# Designing a nanobody against a SUI1 homolog

The target is protein translation factor SUI1 homolog, from Mesangiospermae.

Target sequence: MSDLDIQIPTAFDPFSEANAGDSGAAAGSKDYVHVRIQQRNGRKSLTTVQGLKKEFSYNKILKDLKKEFCCNGTVVQDPELGQVIQLQGDQRKNVSNFLVQAGIVKKEHIKIHGF

Starting nanobody and first template, numbered sequentially along the chain: QVQLVESGGGLVQAGGSLRLSCAASERISIYYYLGWFRQAPGKEREFVAAISWGDGSTDYADSVKGRFTISRDNNKNTISLQMNSLKPEDTAVYYCAAKNPYYEKPMREYGDHWGQGTQVTVSS

The predicted pose of the binder on its target:
Amino acid sequence: MSDLDIQIPTAFDPFSEANAGDSGAAAGSKDYVHVRIQQRNGRKSLTTVQGLKKEFSYNKILKDLKKEFCCNGTVVQDPELGQVIQLQGDQRKNVSNFLVQAGIVKKEHIKIHGF
Amino acid sequence: QVQLVESGGGLVQAGGSLRLSCAASERISIYYYLGWFRQAPGKEREFVAAISWGDGSTDYADSVKGRFTISRDNNKNTISLQMNSLKPEDTAVYYCAAKNPYYEKPMREYGDHWGQGTQVTVSS
């Protein structure tokens, strides 16, 4: 059994995040980065990062996130949202701090859901 | 949210020297690259020099090697470009630029933050 749950849902659907309370008011918002938690029965939670600018190297960002937080992760393609970073565990605070400190996202342009 | 402000441009005779300065509005991450580009009238913007904010390593365009020196002052949040042995072909608007290392393109091709520019004119 893999440490990273490669069984990430085949379609990332931000509207299925009912417990986040943010039903996609930012679904078309390309100006915001959304950091969410996905709870899964019998498995570790996943943190998702959606909305990073396309000019960034998602693989380089992911590599450094995995190293810094000692966690598994992957980049998935979503037909509507583009590339989404997924990290094992509840990394919402960690990834948000990293993105701001690295100058990838302004603090005022990041939304953390489920806190 | 880095804002970059250039200064030190002006008119100088060929063979002379100028020192450009660029101040950043906030502390710069050690991951960033900062540098200088220039654009002469009717020409494309071209790379001049860059410095790594973290370790101070430098890169120069061939046309300025040996004449220009880029430096940084982490305490003042600035970079500088010492331009010696200036030639009329160095006449241009000089732009300070910063690059986040997580962008795909190298510093020579792409800066993701730009200053407004400072004019350098070298007369014969």

Every complex described here is a computed model, and every binding outcome is a prediction drawn from it, not a measurement.

## 1. Variant Y102I

Does Y102I compromise predicted binding?

Result: Yes, it does. In the template, CDR3 residue Tyr102 nestles among the target's Phe56, Lys60, Ile61, Asp64, Phe98, Ala102 and Ile104, hydrogen bonding to Asp64 and, backbone to backbone, to target Ser57. Isoleucine yields no reliable pose, suggesting that hydrophobicity alone is insufficient here. The template stays.

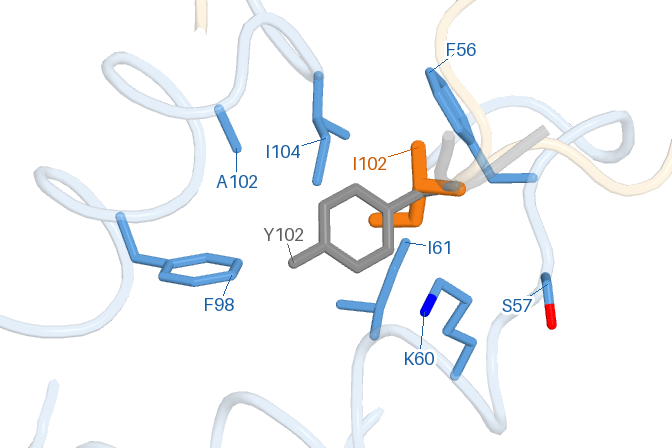
Y102I overlaid on the template's pose near target Phe56, Ile61 and Phe98, with the old side chain gray, the new one orange and target residues blue. The close-ups each come from a single predicted structure, whose polar contacts are dashed; the text follows the consensus of the predictions, so the two can differ.

## 2. Variant Y102D

Is Y102D expected to help or hurt?

Result: It hurts predicted binding and is dropped. The model cannot place this variant with confidence. Aspartate would bring a negative charge into a largely hydrophobic pocket, near the target's acidic Asp64.

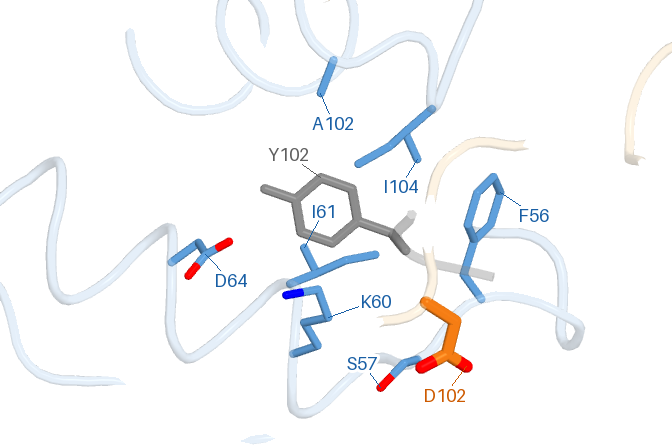
Y102D overlaid on the template's pose near target Lys60, Ile61 and Asp64.

## 3. Variant Y103I

Is Y103I tolerated without loss of predicted affinity?

Result: Yes, with modeled affinity about unchanged. The binder's Tyr103 rests against target Glu55 and Phe56, while isoleucine touches only Phe56. Binder Pro101 gains a backbone hydrogen bond to target Lys60, and binder Tyr102 loses contact with Phe56. The ring at 103 seems dispensable, but the mutation is not kept.

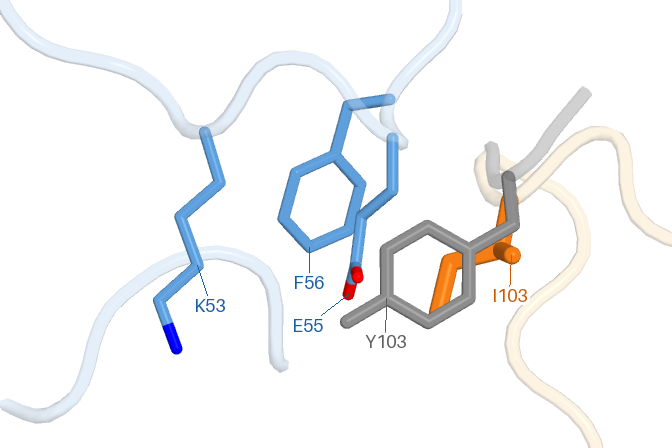
Y103I beside target Lys53, Glu55 and Phe56.

## 4. Variant E104K

What is the predicted verdict on E104K: a help, a hindrance, or neither?

Result: A help. Like the glutamate it replaces, CDR3 Lys104 pairs its backbone with target Glu55 and lies against Phe56 and Ser57. It adds packing on Glu55 and a hydrogen bond to the target's Lys54 backbone. A positive charge plausibly suits the acidic Glu55 better. This variant becomes the template.

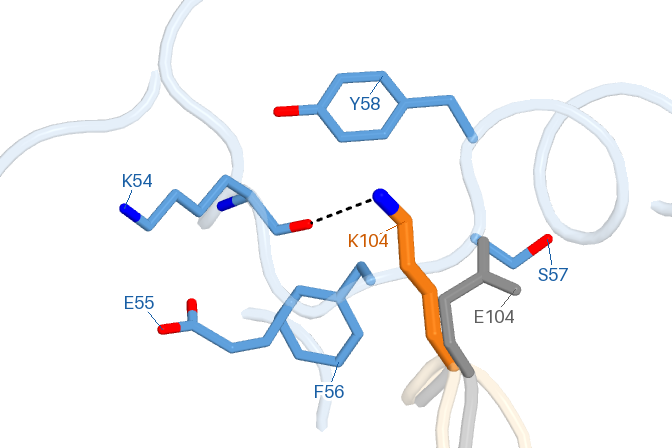
E104K alongside target Lys54, Glu55, Phe56 and Ser57.

## 5. Variant I30R

Does I30R compromise binding in the model?

Result: It doesn't; it strengthens predicted binding. Ile30, in CDR1, has no consistent target contact, whereas arginine forms a salt bridge with Glu68 on a target helix. That pairing probably explains the gain, although binder Tyr102 loses its contact with target Phe56. Arg30 joins the template.

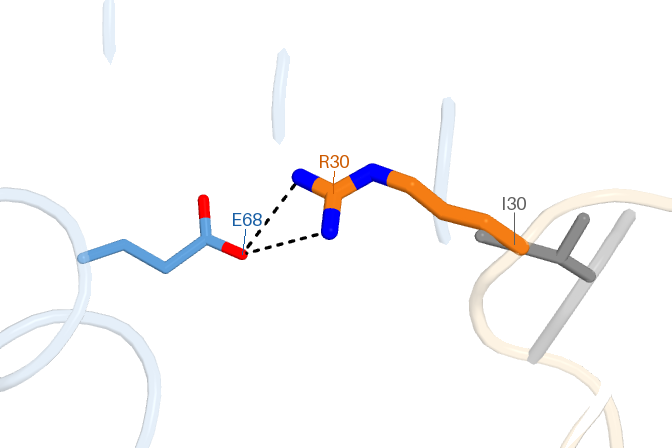
I30R with target Glu68.

## 6. Variant Y102L

Does Y102L help or hurt predicted binding?

Result: It hurts badly, and no convincing pose emerges. Leucine lacks both the ring that binder Tyr102 sets into the pocket and the hydroxyl suited to target Asp64, and either loss may matter. Tyrosine stays.

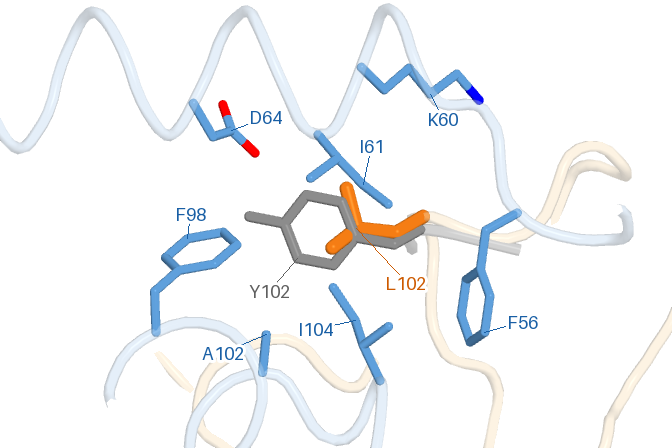
Y102L among target Ile61, Asp64, Phe98 and Ile104.

## 7. Variant Y102W

Is Y102W tolerated without loss of modeled affinity?

Result: No, predicted affinity falls. Tryptophan keeps most of tyrosine's packing and the hydrogen bonds to target Ser57 and Asp64. However, binder Ser29 loses its hydrogen bond to the target's Gln101 backbone, and binder Tyr31 leaves target Gln101 and Ala102. The larger ring may disturb how CDR1 sits. The template is unchanged.

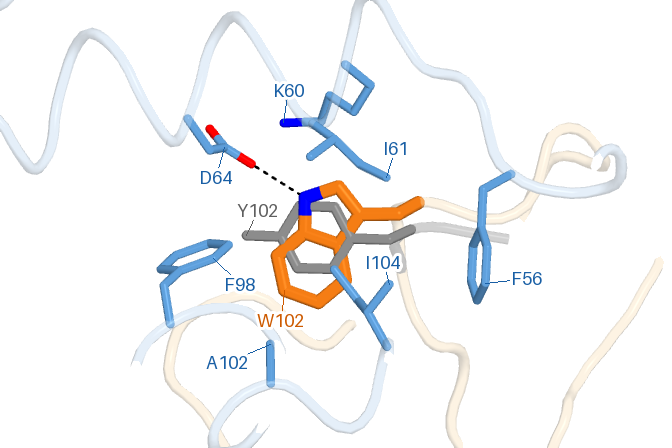
Y102W among target Phe56, Asp64, Phe98 and Ala102.

## 8. Variant Y102D

With Arg30 and Lys104 in the template, is Y102D a predicted help, a hindrance, or neither?

Result: A major hindrance. Binder Tyr102's pocket contacts again give way to an uncertain pose. The interactions added elsewhere apparently cannot offset a short, charged side chain here, and the variant is discarded.

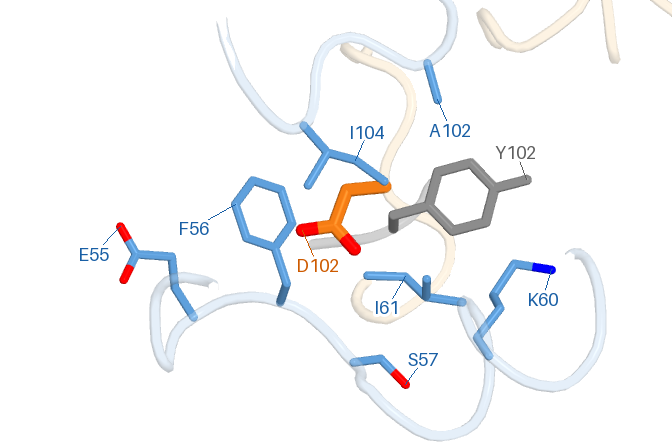
Y102D overlaid on the template's pose near target Phe56, Lys60 and Ile61.

## 9. Variant N100D

Is N100D expected to compromise binding?

Result: Yes, predicted binding is severely compromised. CDR3 Asn100 hydrogen bonds to the backbone of target Ala102 and Gly103, while the variant has no dependable pose. Aspartate is similar in size but lacks the amide's donor group, so it may face backbone carbonyls it cannot satisfy. Asparagine stays.

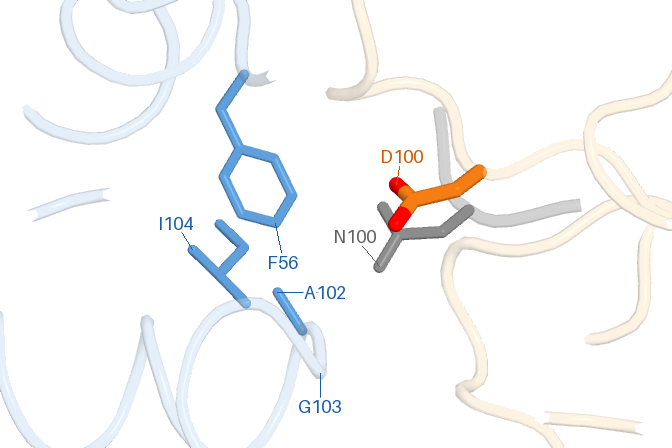
N100D near target Ala102, Gly103 and Ile104.

## 10. Variant Y32M+Y102R

Does Y32M+Y102R help or hurt in the model?

Result: It hurts predicted binding greatly and is dropped. In the template, binder Tyr32 only grazes target Ala102 and Gly103, whereas binder Tyr102 fills the pocket. The variant cannot be placed reliably. Arginine in hydrophobic surroundings is a plausible cause, but the mutations' effects are not separated.

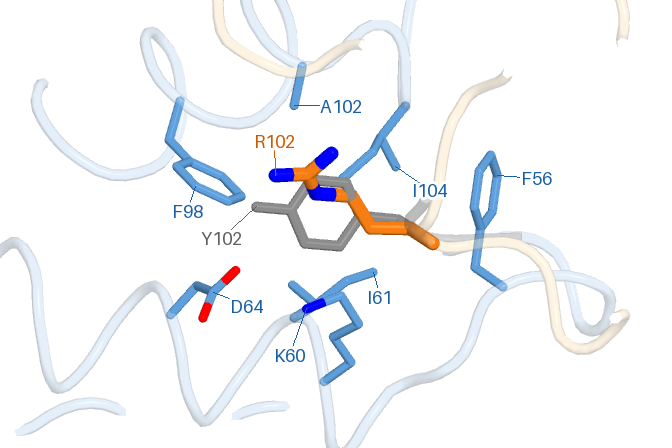
Y102R overlaid on the template's pose near target Ile61, Asp64 and Phe98.

## 11. Variant Y31L+Y102P

Is Y31L+Y102P tolerated without loss of predicted affinity?

Result: No, the computed loss is large, with no trustworthy pose. Binder Tyr31 hydrogen bonds to target Glu68 and leans on Phe98, Gln101 and Ala102. Leucine lacks its hydroxyl, while proline at binder position 102 removes both the aromatic ring and the backbone NH. Either mutation could contribute, and neither is kept.

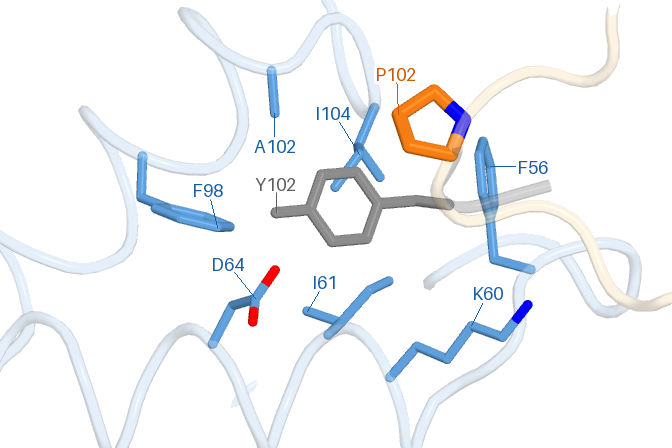
Y102P among target Phe56, Ile61, Asp64 and Phe98.

## 12. Variant Y31V

What is the model's verdict on Y31V: a help, a hindrance, or neither?

Result: Neither, really. Of binder Tyr31's partners, valine retains only target Ala102. The pose shifts: binder Ser29 and Arg30 lose their links to target Gln101 and Glu68, respectively, while binder Tyr102 regains target Phe56. The contacts do not explain why so little seems to be lost. The template keeps Tyr31.

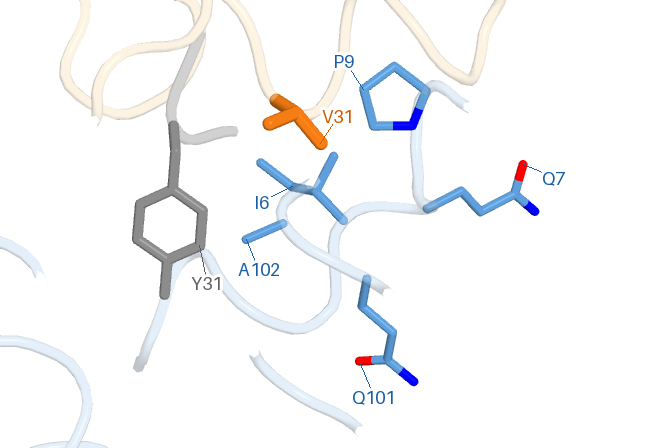
Y31V near target Ile6, Gln7, Pro9, Gln101 and Ala102, with the template overlaid on the new pose.

## 13. Variant P101R

Does P101R compromise predicted binding?

Result: No, it strengthens it. CDR3 Pro101 merely brushes target Lys60, but arginine makes a salt bridge with target Asp64, and binder Tyr102 recovers contact with target Phe56. These gains appear to outweigh the hydrogen bonds lost from binder Ser29 and Asn100 to the target backbone at Gln101 and Gly103. Arg101 is carried forward.

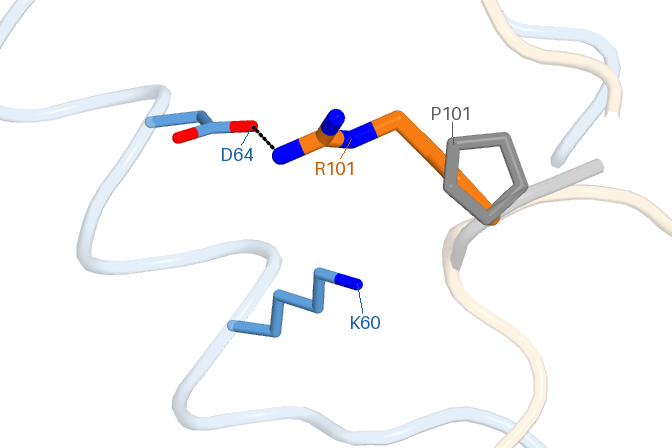
P101R beside target Lys60 and Asp64.

## 14. Variant Y102L

With Arg101 in the template, does Y102L help or hurt?

Result: It hurts predicted binding. Leucine keeps the backbone bond to target Ser57 and touches Lys60, Ile61 and Ile104, but loses Phe56, Asp64, Phe98 and Ala102. It seems to underfill the pocket, and a new backbone hydrogen bond from binder Tyr103 to target Lys60 does not compensate. The template stands.

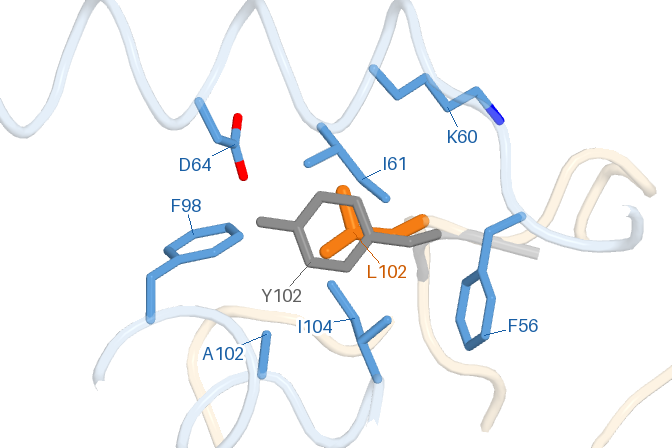
Y102L among target Lys60, Ile61, Phe98 and Ile104.

## 15. Variant Y32M+Y103R

Is Y32M+Y103R tolerated without loss of modeled affinity?

Result: Yes, and predicted affinity even improves. Binder Met32 gives up tyrosine's faint contact with target Gly103. Binder Arg103 keeps target Phe56 but loses Glu55, and binder Tyr102 loses Phe56. These contacts do not explain the gain, and neither mutation can be credited alone. Both enter the template.

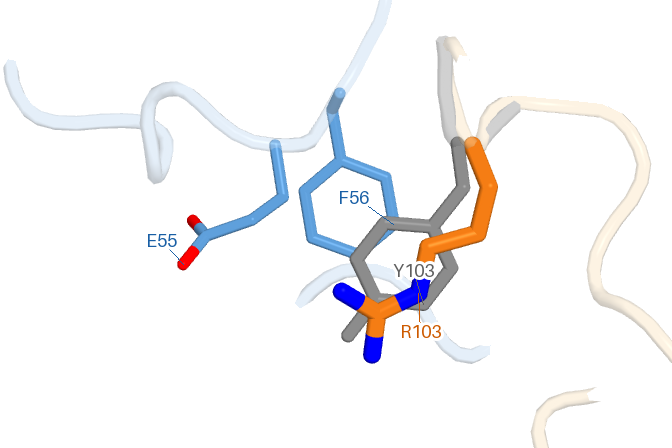
Y103R beside target Glu55 and Phe56.

## 16. Variant Y31R+R103Y

Is Y31R+R103Y a help, a hindrance, or neither for predicted binding?

Result: A large hindrance. Binder Arg31 forms a salt bridge with target Glu68 and keeps Phe98 and Ala102, but loses Gln101. Binder Tyr103 and Tyr102 regain target Glu55 and Phe56, respectively, while binder Arg101 loses its backbone hydrogen bond to target Lys60. Either mutation may be responsible, and a new salt bridge evidently guarantees nothing. Both are dropped.

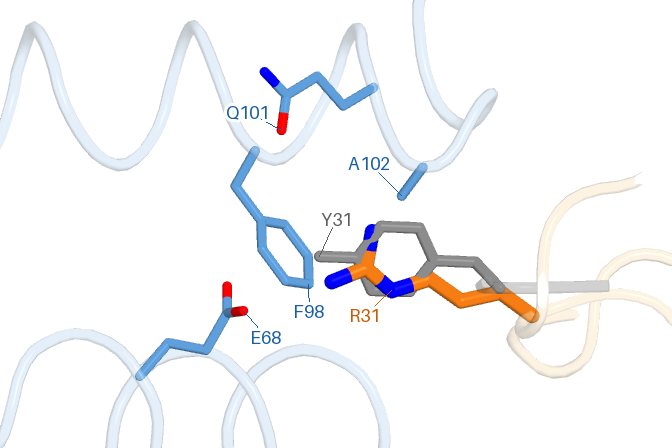
Y31R near target Glu68, Phe98, Gln101 and Ala102.

## 17. Variant Y102H

Does Y102H compromise modeled binding?

Result: Yes, it does. Histidine preserves the hydrogen bonds to target Ser57 and Asp64 but no longer packs against Asp64 or Ala102. Binder Tyr31 trades target Gln101 for Asp64 and Glu68, and the backbone bond to target Lys60 passes from binder Arg101 to Arg103. The smaller, more polar ring probably fits the pocket less well. Tyrosine remains.

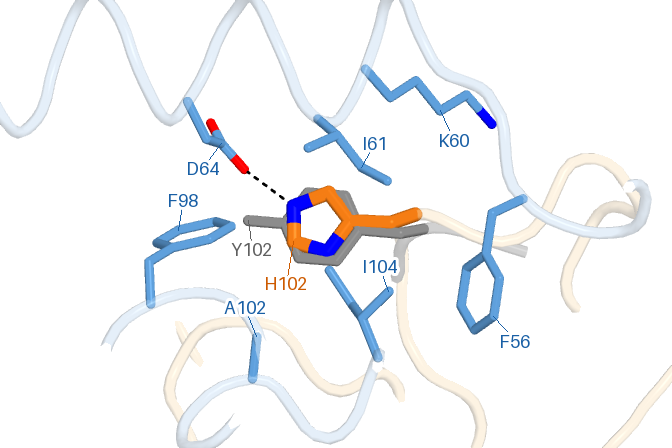
Y102H among target Ile61, Asp64, Phe98 and Ala102.

## 18. Variant Y102W

On the current template, does Y102W help or hurt?

Result: It hurts predicted binding sharply. Tryptophan keeps all of tyrosine's partners, yet binder Asn100 loses its hydrogen bond to target Ala102, and binder Tyr31 exchanges target Gln101 and Ala102 for Asp64 and Glu68. As in variant 7, extra bulk may unsettle neighboring contacts. The mutation is not adopted.

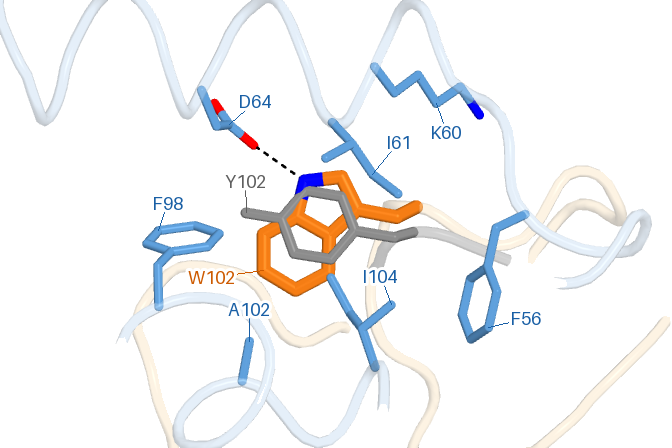
Y102W among target Lys60, Asp64, Phe98 and Ala102.

## 19. Variant N100W+Y102V

Is N100W+Y102V tolerated without loss of predicted affinity?

Result: No, computed affinity drops steeply, and the pose is unresolved. Bulky tryptophan replaces the binder asparagine bonded to target Ala102, while small valine replaces the ring in the pocket. Crowding, an unfilled pocket or both could be responsible. The template is retained.

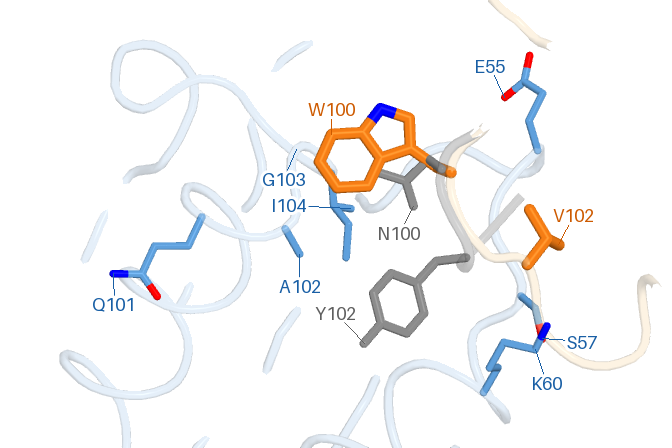
N100W+Y102V overlaid on the template's pose near target Ser57, Lys60, Ala102 and Gly103.

## What the predictions favor

The best design is variant 15, carrying I30R+Y32M+P101R+Y103R+E104K. It is predicted to bind far better than the start, with moderate confidence in its modeled interface.

Final sequence: QVQLVESGGGLVQAGGSLRLSCAASERISRYMYLGWFRQAPGKEREFVAAISWGDGSTDYADSVKGRFTISRDNNKNTISLQMNSLKPEDTAVYYCAAKNRYRKKPMREYGDHWGQGTQVTVSS

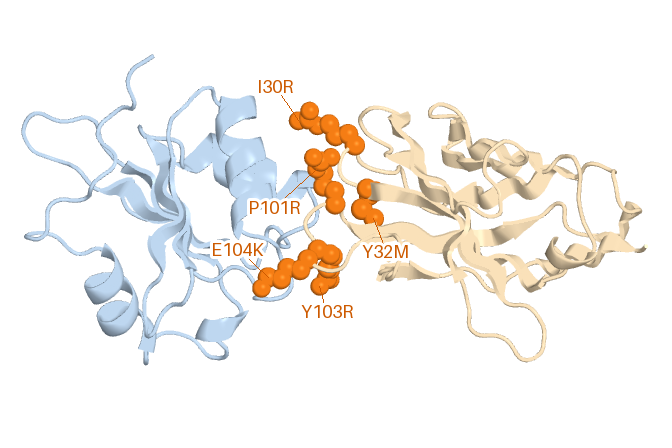
The final complex, with the target pale blue, the binder pale orange and side chains that differ from the start as orange spheres.

The predictions favor tyrosine at binder position 102, where it packs among target Ile61, Phe98, Ala102 and Ile104 while hydrogen bonding to Asp64. They also favor asparagine at binder position 100, facing the target backbone.

Around this core, they favor long, positive side chains near acidic residues: binder Arg30 with target Glu68, Arg101 with target Asp64, and Lys104 along target Glu55. Binder Tyr31 adds packing, though valine fares similarly. Binder position 103 accepts varied side chains against target Phe56, with arginine's benefit seen only alongside Met32.

The predictions argue against aspartate at binder position 100, the Y31R+R103Y pair, and every tested replacement of binder Tyr102, whether aliphatic, charged or another aromatic ring.